# Shaping a minibinder for a DUF3231 family protein

Our target was a DUF3231 family protein from Bacillaceae, or possibly one domain of it. Its site spanned helices and loops rich in aromatic and aliphatic side chains.

Target sequence: MEAHHIRLTSSELGGLWANYIADSMFVCVYKYYLAKVEDEEIKQILEHALDLSQQHVQVVTKIFKEEKHAIPLGFTENDVNVDAPRLFSDEFFLIYTKHMTKGALVTYGAILPHTFRNDIR

The starting binder had 84 residues in four helices: SKIDEFLQKAAEEKDGETIINVAVDLIASILDDDDEDSEEKEEKAASAFPQLGQAILFLIKSPDDPEAIEQLIEIFQELFRELS

Backbone model:
């Protein structure tokens, strides 16, 4: 009946907190992009990026619950206006998303224990 | 630099569409033209792009707000400086 609790350092928990805030923001950004994108191939990339950021938020939420930490509020649906006009091109959506998803993978991989990385897969 | 001068002129005219179009072209050119120094550029982009995301959300909630436009310009200027 014992639950195996992953012990994280204060530095690792701080890094997860920052990543949670960032991923919740990216969820908002990608939802706006998906409301505006016209190129089907870029749309598929954005859908994958949104799904990945949502998975990151869920996994970090689970870790915080296991560590008995408060769940950050983060960015929510109130922080985005998907009905705003299209202000950016599909190419910008792609470039932004490409670099953010690559950066997030590097950041999570450098900070997190093996178990978290396996859950993210 | 010529990029800074152009962005300053666009901000003085409060022409957000021109600013965004120029920024998109410059970012695409820098990222597509770069070769194998991508590790350093990815690190610099990773540090700047979350701030850019927050500025984007601010702008889409208040697209006519001069502060939202100015904040976006400042982040693009810093990003171009770091990537150049």
């Amino acid at each position: 009946m014992e639950a195996h609790h992953i012990r994280l350092t204060s530095s690792e928990l701080g890094g997860l907190w920052a990543n949670y805030i960032a991923d919740s923001m990216f969820v908002c950004v990608y939802k706006y992009y998906l409301a505006k994108v016209e190129d089907e191939e870029i749309k598929q990339i954005l859908e994958h990026a949104l799904d990945l950021s949502q998975q990151h938020v869920q996994v970090v939420t689970k870790i915080f619950k296991e560590e008995k930490h408060a769940i950050p509020l983060g960015f929510t649906e109130n922080d985005v206006n998907v009905d705003a006009p299209r202000l950016f091109s599909d190419e910008f959506f792609l470039i932004y998303t490409k670099h953010m998803t690559k950066g997030a993978l590097v950041t999570y991989g450098a900070i997190l224990p093996h178990t978290f990385r396996n859950d993210i897969r | 630099s010529k990029i800074d001068e152009f962005l300053q002129k666009a901000a003085e005219e409060k022409d957000g569409e021109t600013i965004i179009n120029v920024a998109v072209d410059l970012i695409a050119s820098i990222l597509d033209d770069d070769d194998e120094d991508s590790e350093e550029k990815e690190e610099k982009a990773a540090s700047a792009f979350p701030q850019l995301g927050q500025a984007i959300l601010f702008l889409i909630k208040s697209p006519d707000d001069p502060e939202a436009i100015e904040q976006l310009i400042e982040i693009f200027q810093e990003l171009f400086r770091e990537l150049s």

Every structure, and every verdict on binding, came from computation rather than measurement. Each candidate was compared with its parent sequence, the best design so far. Mutations always refer to the binder.

## Helix 3 and its neighbors

We began with I60T/A68R. Ile60, on helix 3, packed against target Tyr32, Val80 and Ala84, while Ala68, on helix 4, had no steady contact. The pair was predicted to improve binding and became the parent sequence. The binder shifted, and Thr60 hydrogen-bonded to target Asn81, while Arg68 stayed unengaged. A small polar residue may suit this loop's exposed backbone.

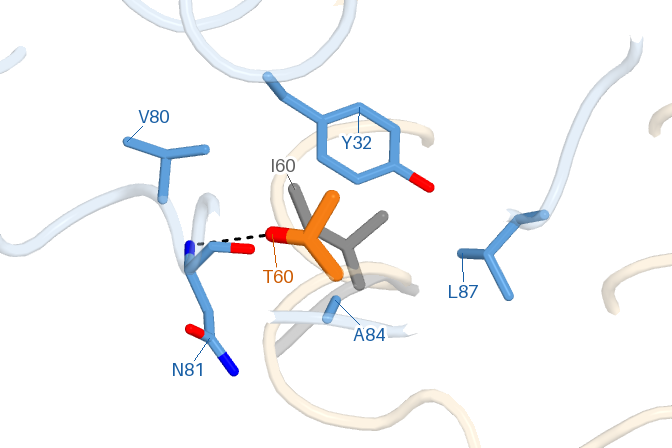
I60T near target Tyr32, Val80 and Asn81, with the old side chain gray, the new one orange and target residues blue. These views use one predicted model apiece and draw its polar contacts as dashes; some don't hold up in repeat predictions, and the text doesn't count them.

Next came I56V/L57K/F76A. Binder Ile56 and Phe76 touched target aromatics including Phe92 and Tyr96, and Leu57 sat among target Cys28, Val29, Phe75 and Val80. This was expected to hurt binding badly, and we dropped it. No reliable pose emerged, plausibly because two hydrophobic side chains shrank while a charge entered a greasy pocket.

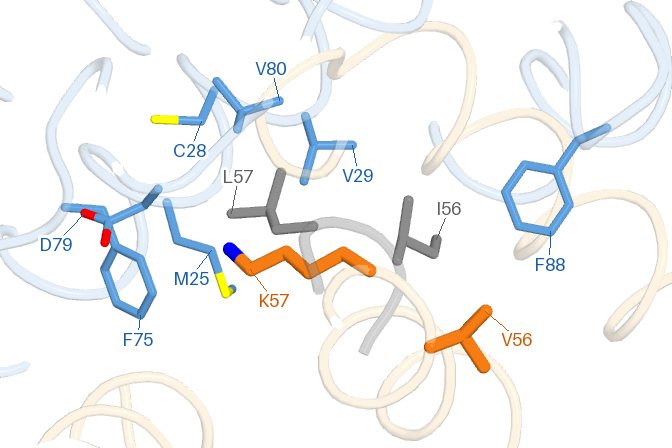
L57K and I56V, overlaid on the parent pose, near target Val29, Phe75 and Phe88.

F49L/L57Q changed that same leucine along with Phe49, which lay against target Tyr96, His99 and Met100. Binding was predicted to diminish, so the parent stayed. The binder's placement was uncertain; glutamine's amide may fit poorly among nonpolar neighbors.

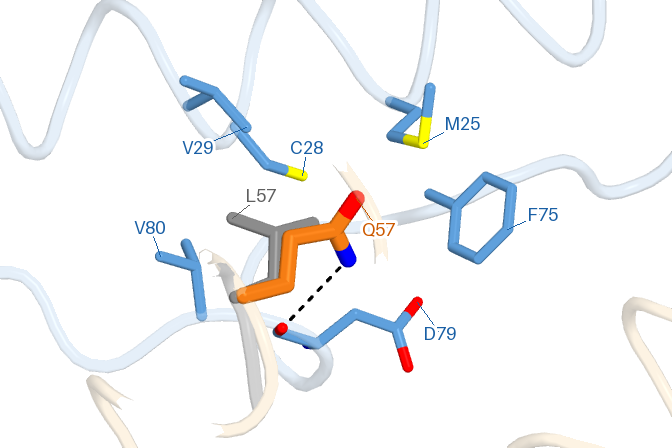
L57Q beside target Cys28, Val29, Phe75 and Val80.

In Q8Y/F80W, helix 1's Gln8 had touched target Trp17, and helix 4's Phe80 had touched target Ile95, Tyr96 and His99. The candidate was predicted to impair binding and was discarded. Neither replacement held a steady contact, perhaps because the larger rings did not fit.

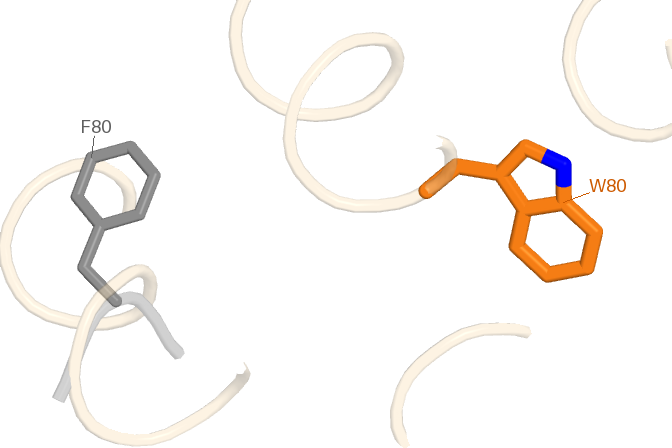
F80W, with the old binder overlaid on the new pose and no target residue close enough to draw.

P50K replaced a helix 3 proline that grazed target Met25, Phe26 and Met100. Predicted binding was essentially unchanged, and we kept the parent. Lysine still brushed both methionines, suggesting a tolerant edge position.

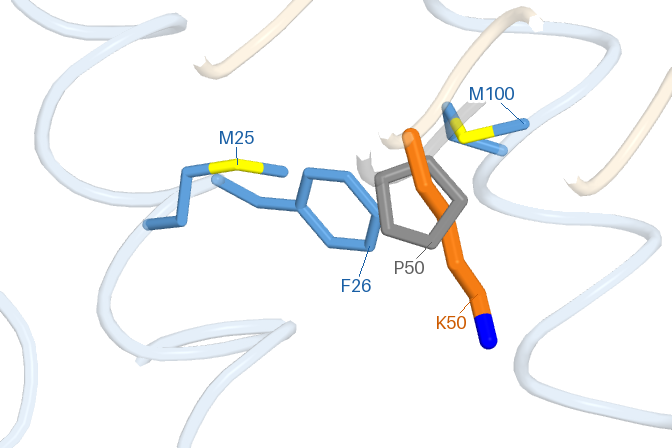
P50K near target Met25, Phe26 and Met100.

Then came A10D/K61Y/I73W. Ala10 had no steady contact, Lys61 hydrogen-bonded to target Asn78's backbone and leaned on Asp79 and Val80, and Ile73 met target Phe88. Together they were expected to hurt binding and were rejected. Tyr61 added loop contacts, but Asp10 made none, Trp73 disengaged, and binder Lys14 lost its salt bridge to target Asp79. Those losses may have outweighed the gains.

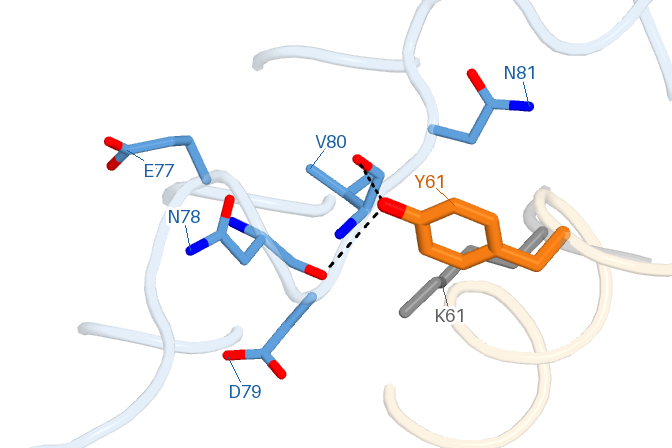
K61Y along the target stretch from Glu77 to Asn81.

G53Y/L57Y altered Gly53, whose backbone hydrogen-bonded to target Tyr96, and the pocket-filling Leu57. It was predicted to diminish binding sharply and went no further. The complex could not be modelled with confidence, possibly because two bulky rings crowded helix 3's contact face.

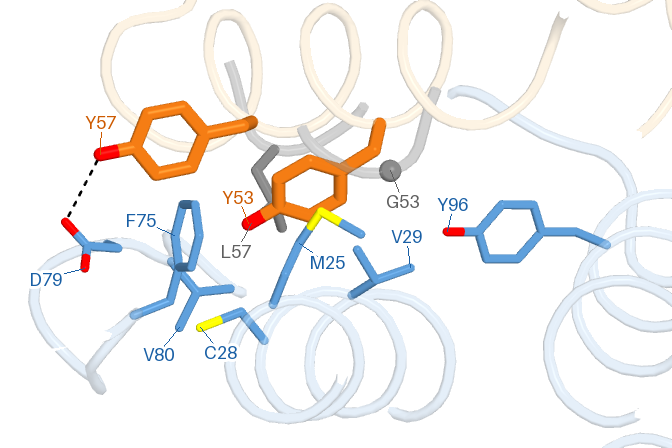
L57Y and G53Y near target Met25, Val29, Phe75 and Tyr96.

E42Q/G53S/Q54P revisited Gly53, along with Glu42, which formed a salt bridge to target Lys102, and Gln54, which touched target Phe75. The trio was predicted to boost binding, and we carried it forward. Gln42 disengaged, but Ser53 hydrogen-bonded to target Tyr96, and both Ser53 and Pro54 packed on target Met25. Compact residues probably fit well here, though no single mutation could claim the credit.

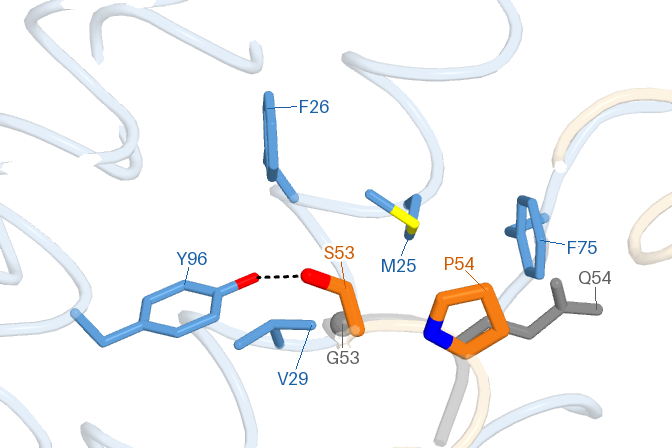
G53S and Q54P near target Met25, Phe75 and Tyr96.

L57Q/Q77E paired the pocket leucine with Gln77, which only skimmed target Phe88. A steep drop in binding was predicted, and the parent remained. Again no dependable pose appeared, consistent with the pocket disfavoring a polar occupant.

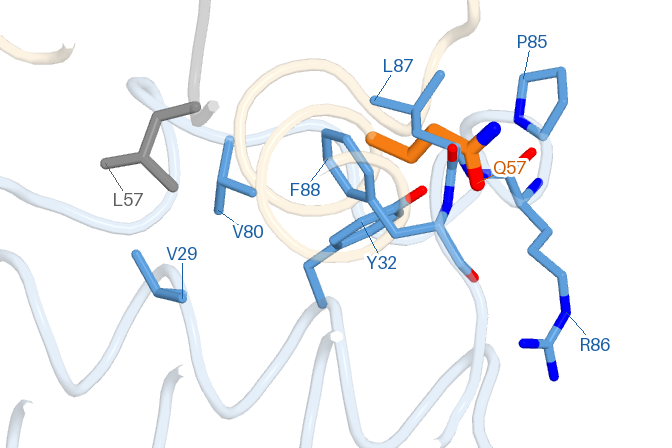
L57Q, overlaid on the parent pose, with target Val29, Tyr32 and Val80 among the residues drawn.

## Helix 2 and the surface around target His99

In V24G/F49L, Val24 on helix 2 had no steady contact, while Phe49 still covered target Tyr96, His99 and Met100. This candidate was expected to help binding and became the parent sequence. Leu49 kept two of those partners, losing His99, and the binder shifted, bringing helix 2 against target Leu87, Phe88 and Ser89. Removing valine's side chain may have allowed that approach. The result also cast suspicion on L57Q in the earlier F49L pairing.

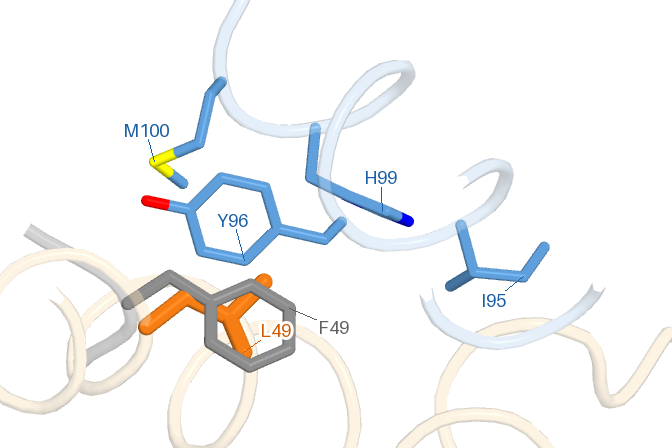
F49L beside target Tyr96, His99 and Met100.

A28V changed a helix 2 alanine that rested on target Ile95. On its own it was predicted to improve binding, and we kept it. Yet Val28 made no steady contact. The binder moved again, giving up helix 2 contacts while helix 1's Asp4 and Leu7 reached target Ala18, Ala22 and Met25. The benefit was probably indirect, through this repositioning.

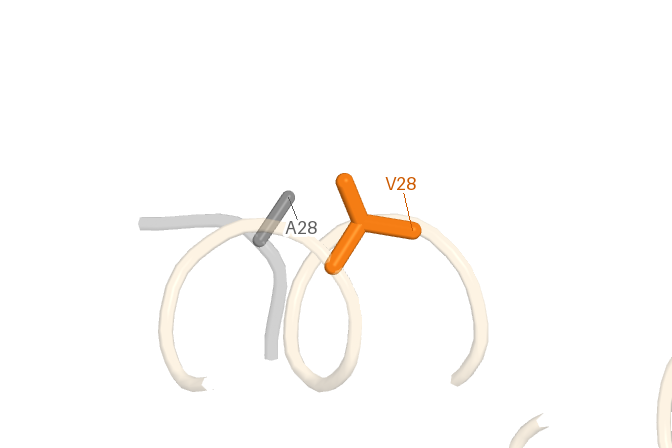
A28V, with the old binder overlaid on the new pose and no target residue within drawing range.

Q42E/P50K replaced the unengaged Gln42 and Pro50, which lay on target Met100. Binding was predicted to diminish, so neither mutation was retained. Glu42 hydrogen-bonded to target His99 and Lys50 kept Met100, but the pose shifted and binder Asp4 and Leu7 lost their contacts, perhaps the greater cost.

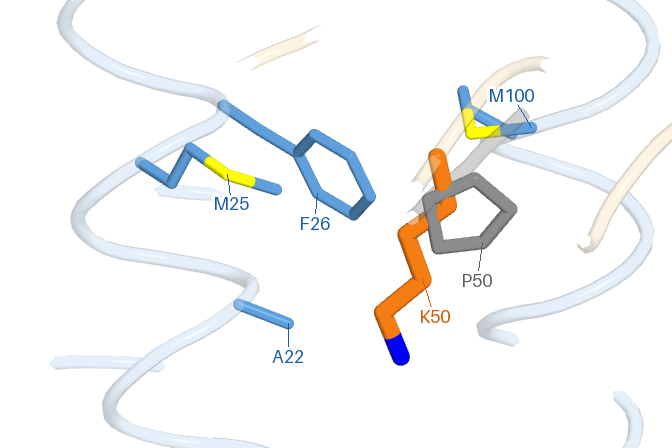
P50K near target Ala22, Met25, Phe26 and Met100.

N21Q/Q42E involved two binder residues without steady target partners. It was expected to hurt binding and was set aside. Gln21 brushed target Leu87 and Glu42 met target His99, but the binder again traded helix 1 contacts for helix 2 contacts, apparently a poor exchange.

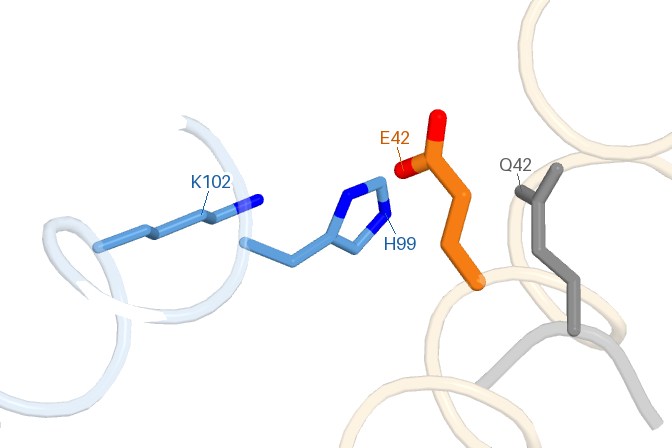
Q42E near target His99 and Lys102.

## Helices 1 and 3 around target Met25 and Phe75

P50S/L57K took proline away from target Met100 and leucine from its pocket. It was predicted to impair binding severely, and we kept the parent. No convincing pose was found. Since position 50 had once tolerated a substitution, burying Lys57 seemed the likelier problem.

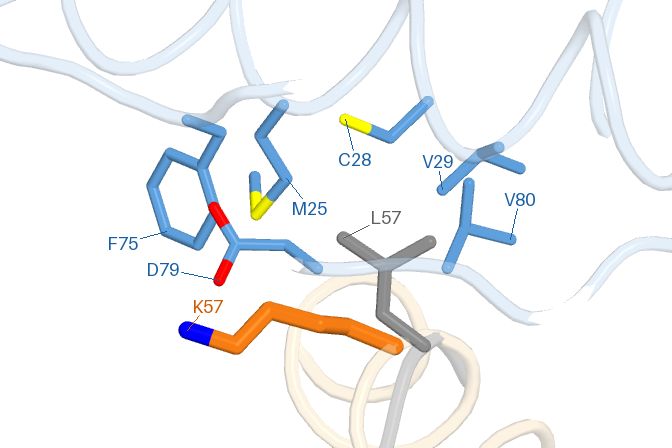
L57K among target Cys28, Val29, Phe75 and Val80.

L7Q/L59I/L83E changed three leucines. Leu7 packed on target Ala22 and Met25, Leu59 grazed target Leu87 and Phe88, and Leu83 packed on target His99 with a backbone hydrogen bond. The candidate was predicted to diminish binding greatly and was dropped. Ile59 settled on Leu87, but Gln7 kept only Met25 and Glu83 disengaged, suggesting that nonpolar packing at the flanks mattered.

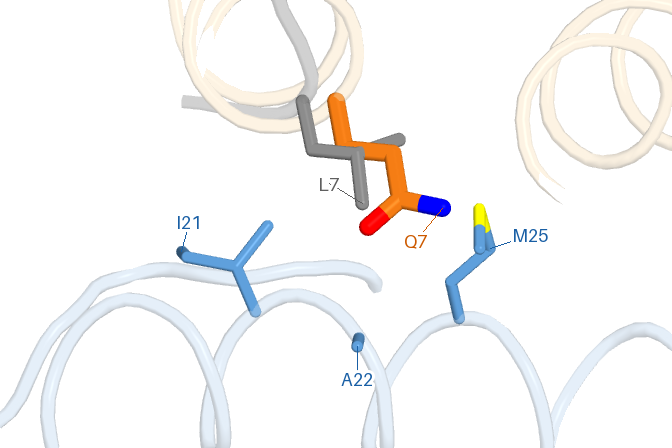
L7Q near target Ile21, Ala22 and Met25.

Q51K altered a helix 3 residue with no steady target contact. It was expected to hurt binding substantially, and we rejected it. Lys51 found no partner either, while several helix 1 contacts disappeared. Its own contacts did not explain the effect.

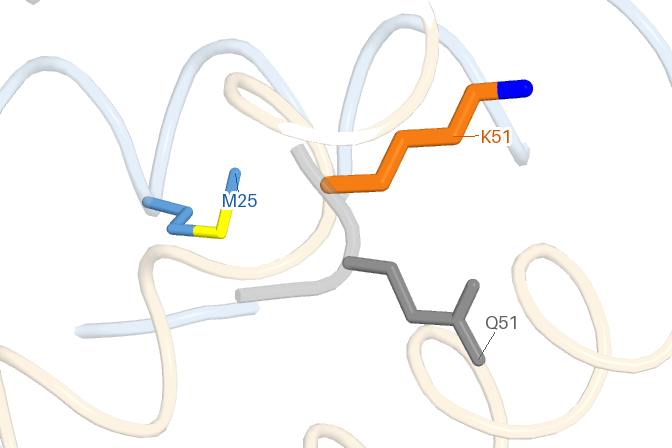
Q51K near target Met25.

In A11I/P54F, Ala11 had nestled against target Ile21, Gly74 and Phe75, and Pro54 against target Met25 and Phe75. A large loss of binding was predicted, so the parent stood. Phe54 kept both partners, but Ile11 merely brushed Phe75, and binder Asp4 and Leu7 lost contacts. The added bulk may have pried helix 1 away.

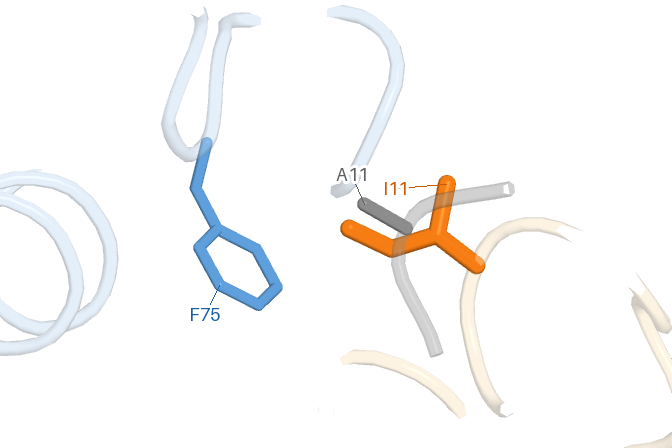
A11I near target Phe75, with the old binder overlaid on the new pose.

N21Q/P50K combined the unengaged Asn21 with Pro50, still on target Met100. It was predicted to impair binding and was not kept. Gln21 stayed free and Lys50 added target Phe26, but binder Leu7, Leu49 and Ile73 each lost a contact. These scattered losses may explain the decline, though neither mutation could be singled out.

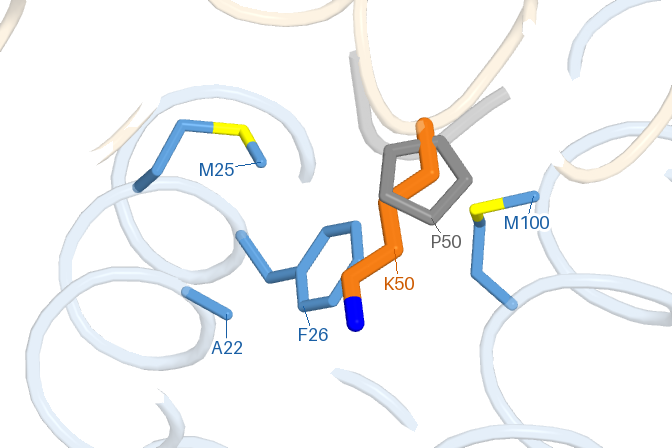
P50K beside target Met25, Phe26 and Met100.

## The interface as a whole

The best design was the A28V candidate, carrying V24G/A28V/E42Q/F49L/G53S/Q54P/I60T/A68R. It had a confidently modelled interface and was predicted to bind far better than the starting binder.

Its sequence was: SKIDEFLQKAAEEKDGETIINVAGDLIVSILDDDDEDSEEKQEKAASALPQLSPAILFLTKSPDDPERIEQLIEIFQELFRELS

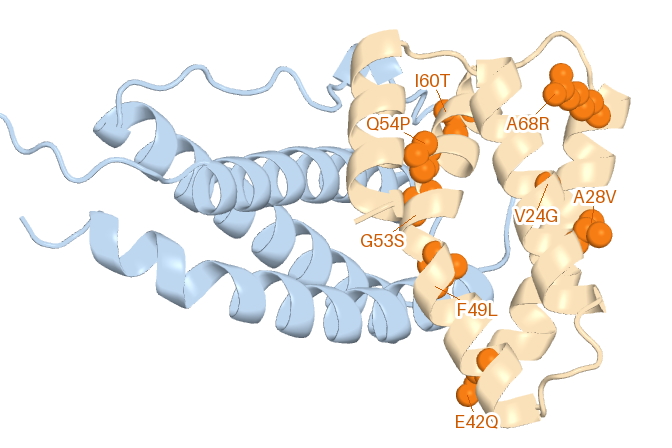
The final complex, with the target pale blue, the binder pale orange and side chains that differ from the start as orange spheres.

The predictions favored a binder anchored by helix 3, with Leu57 in the target pocket of Cys28, Val29, Phe75 and Val80. Every candidate with lysine, glutamine or tyrosine there lost a reliable pose, although each carried other mutations too. Around that anchor, they favored hydrophobic Leu49 and Ile56 against target Tyr96, compact Ser53 and Pro54 by target Met25, and hydrogen bonds from Thr60 and Lys61 to target Asn81 and Asn78.

On the flanks, the favored design placed Leu7 and a small Ala11 against the target, paired Lys14 with target Asp79, and laid Ile73, Phe76, Phe80 and Leu83 along the target surface from Leu87 to His99. Val28 and Gln51 mattered without steady contacts of their own. The predictions argued against extra bulk at close contacts, polar replacements for packing leucines, and mutations that pulled helix 1 off the target, even when they added contacts elsewhere.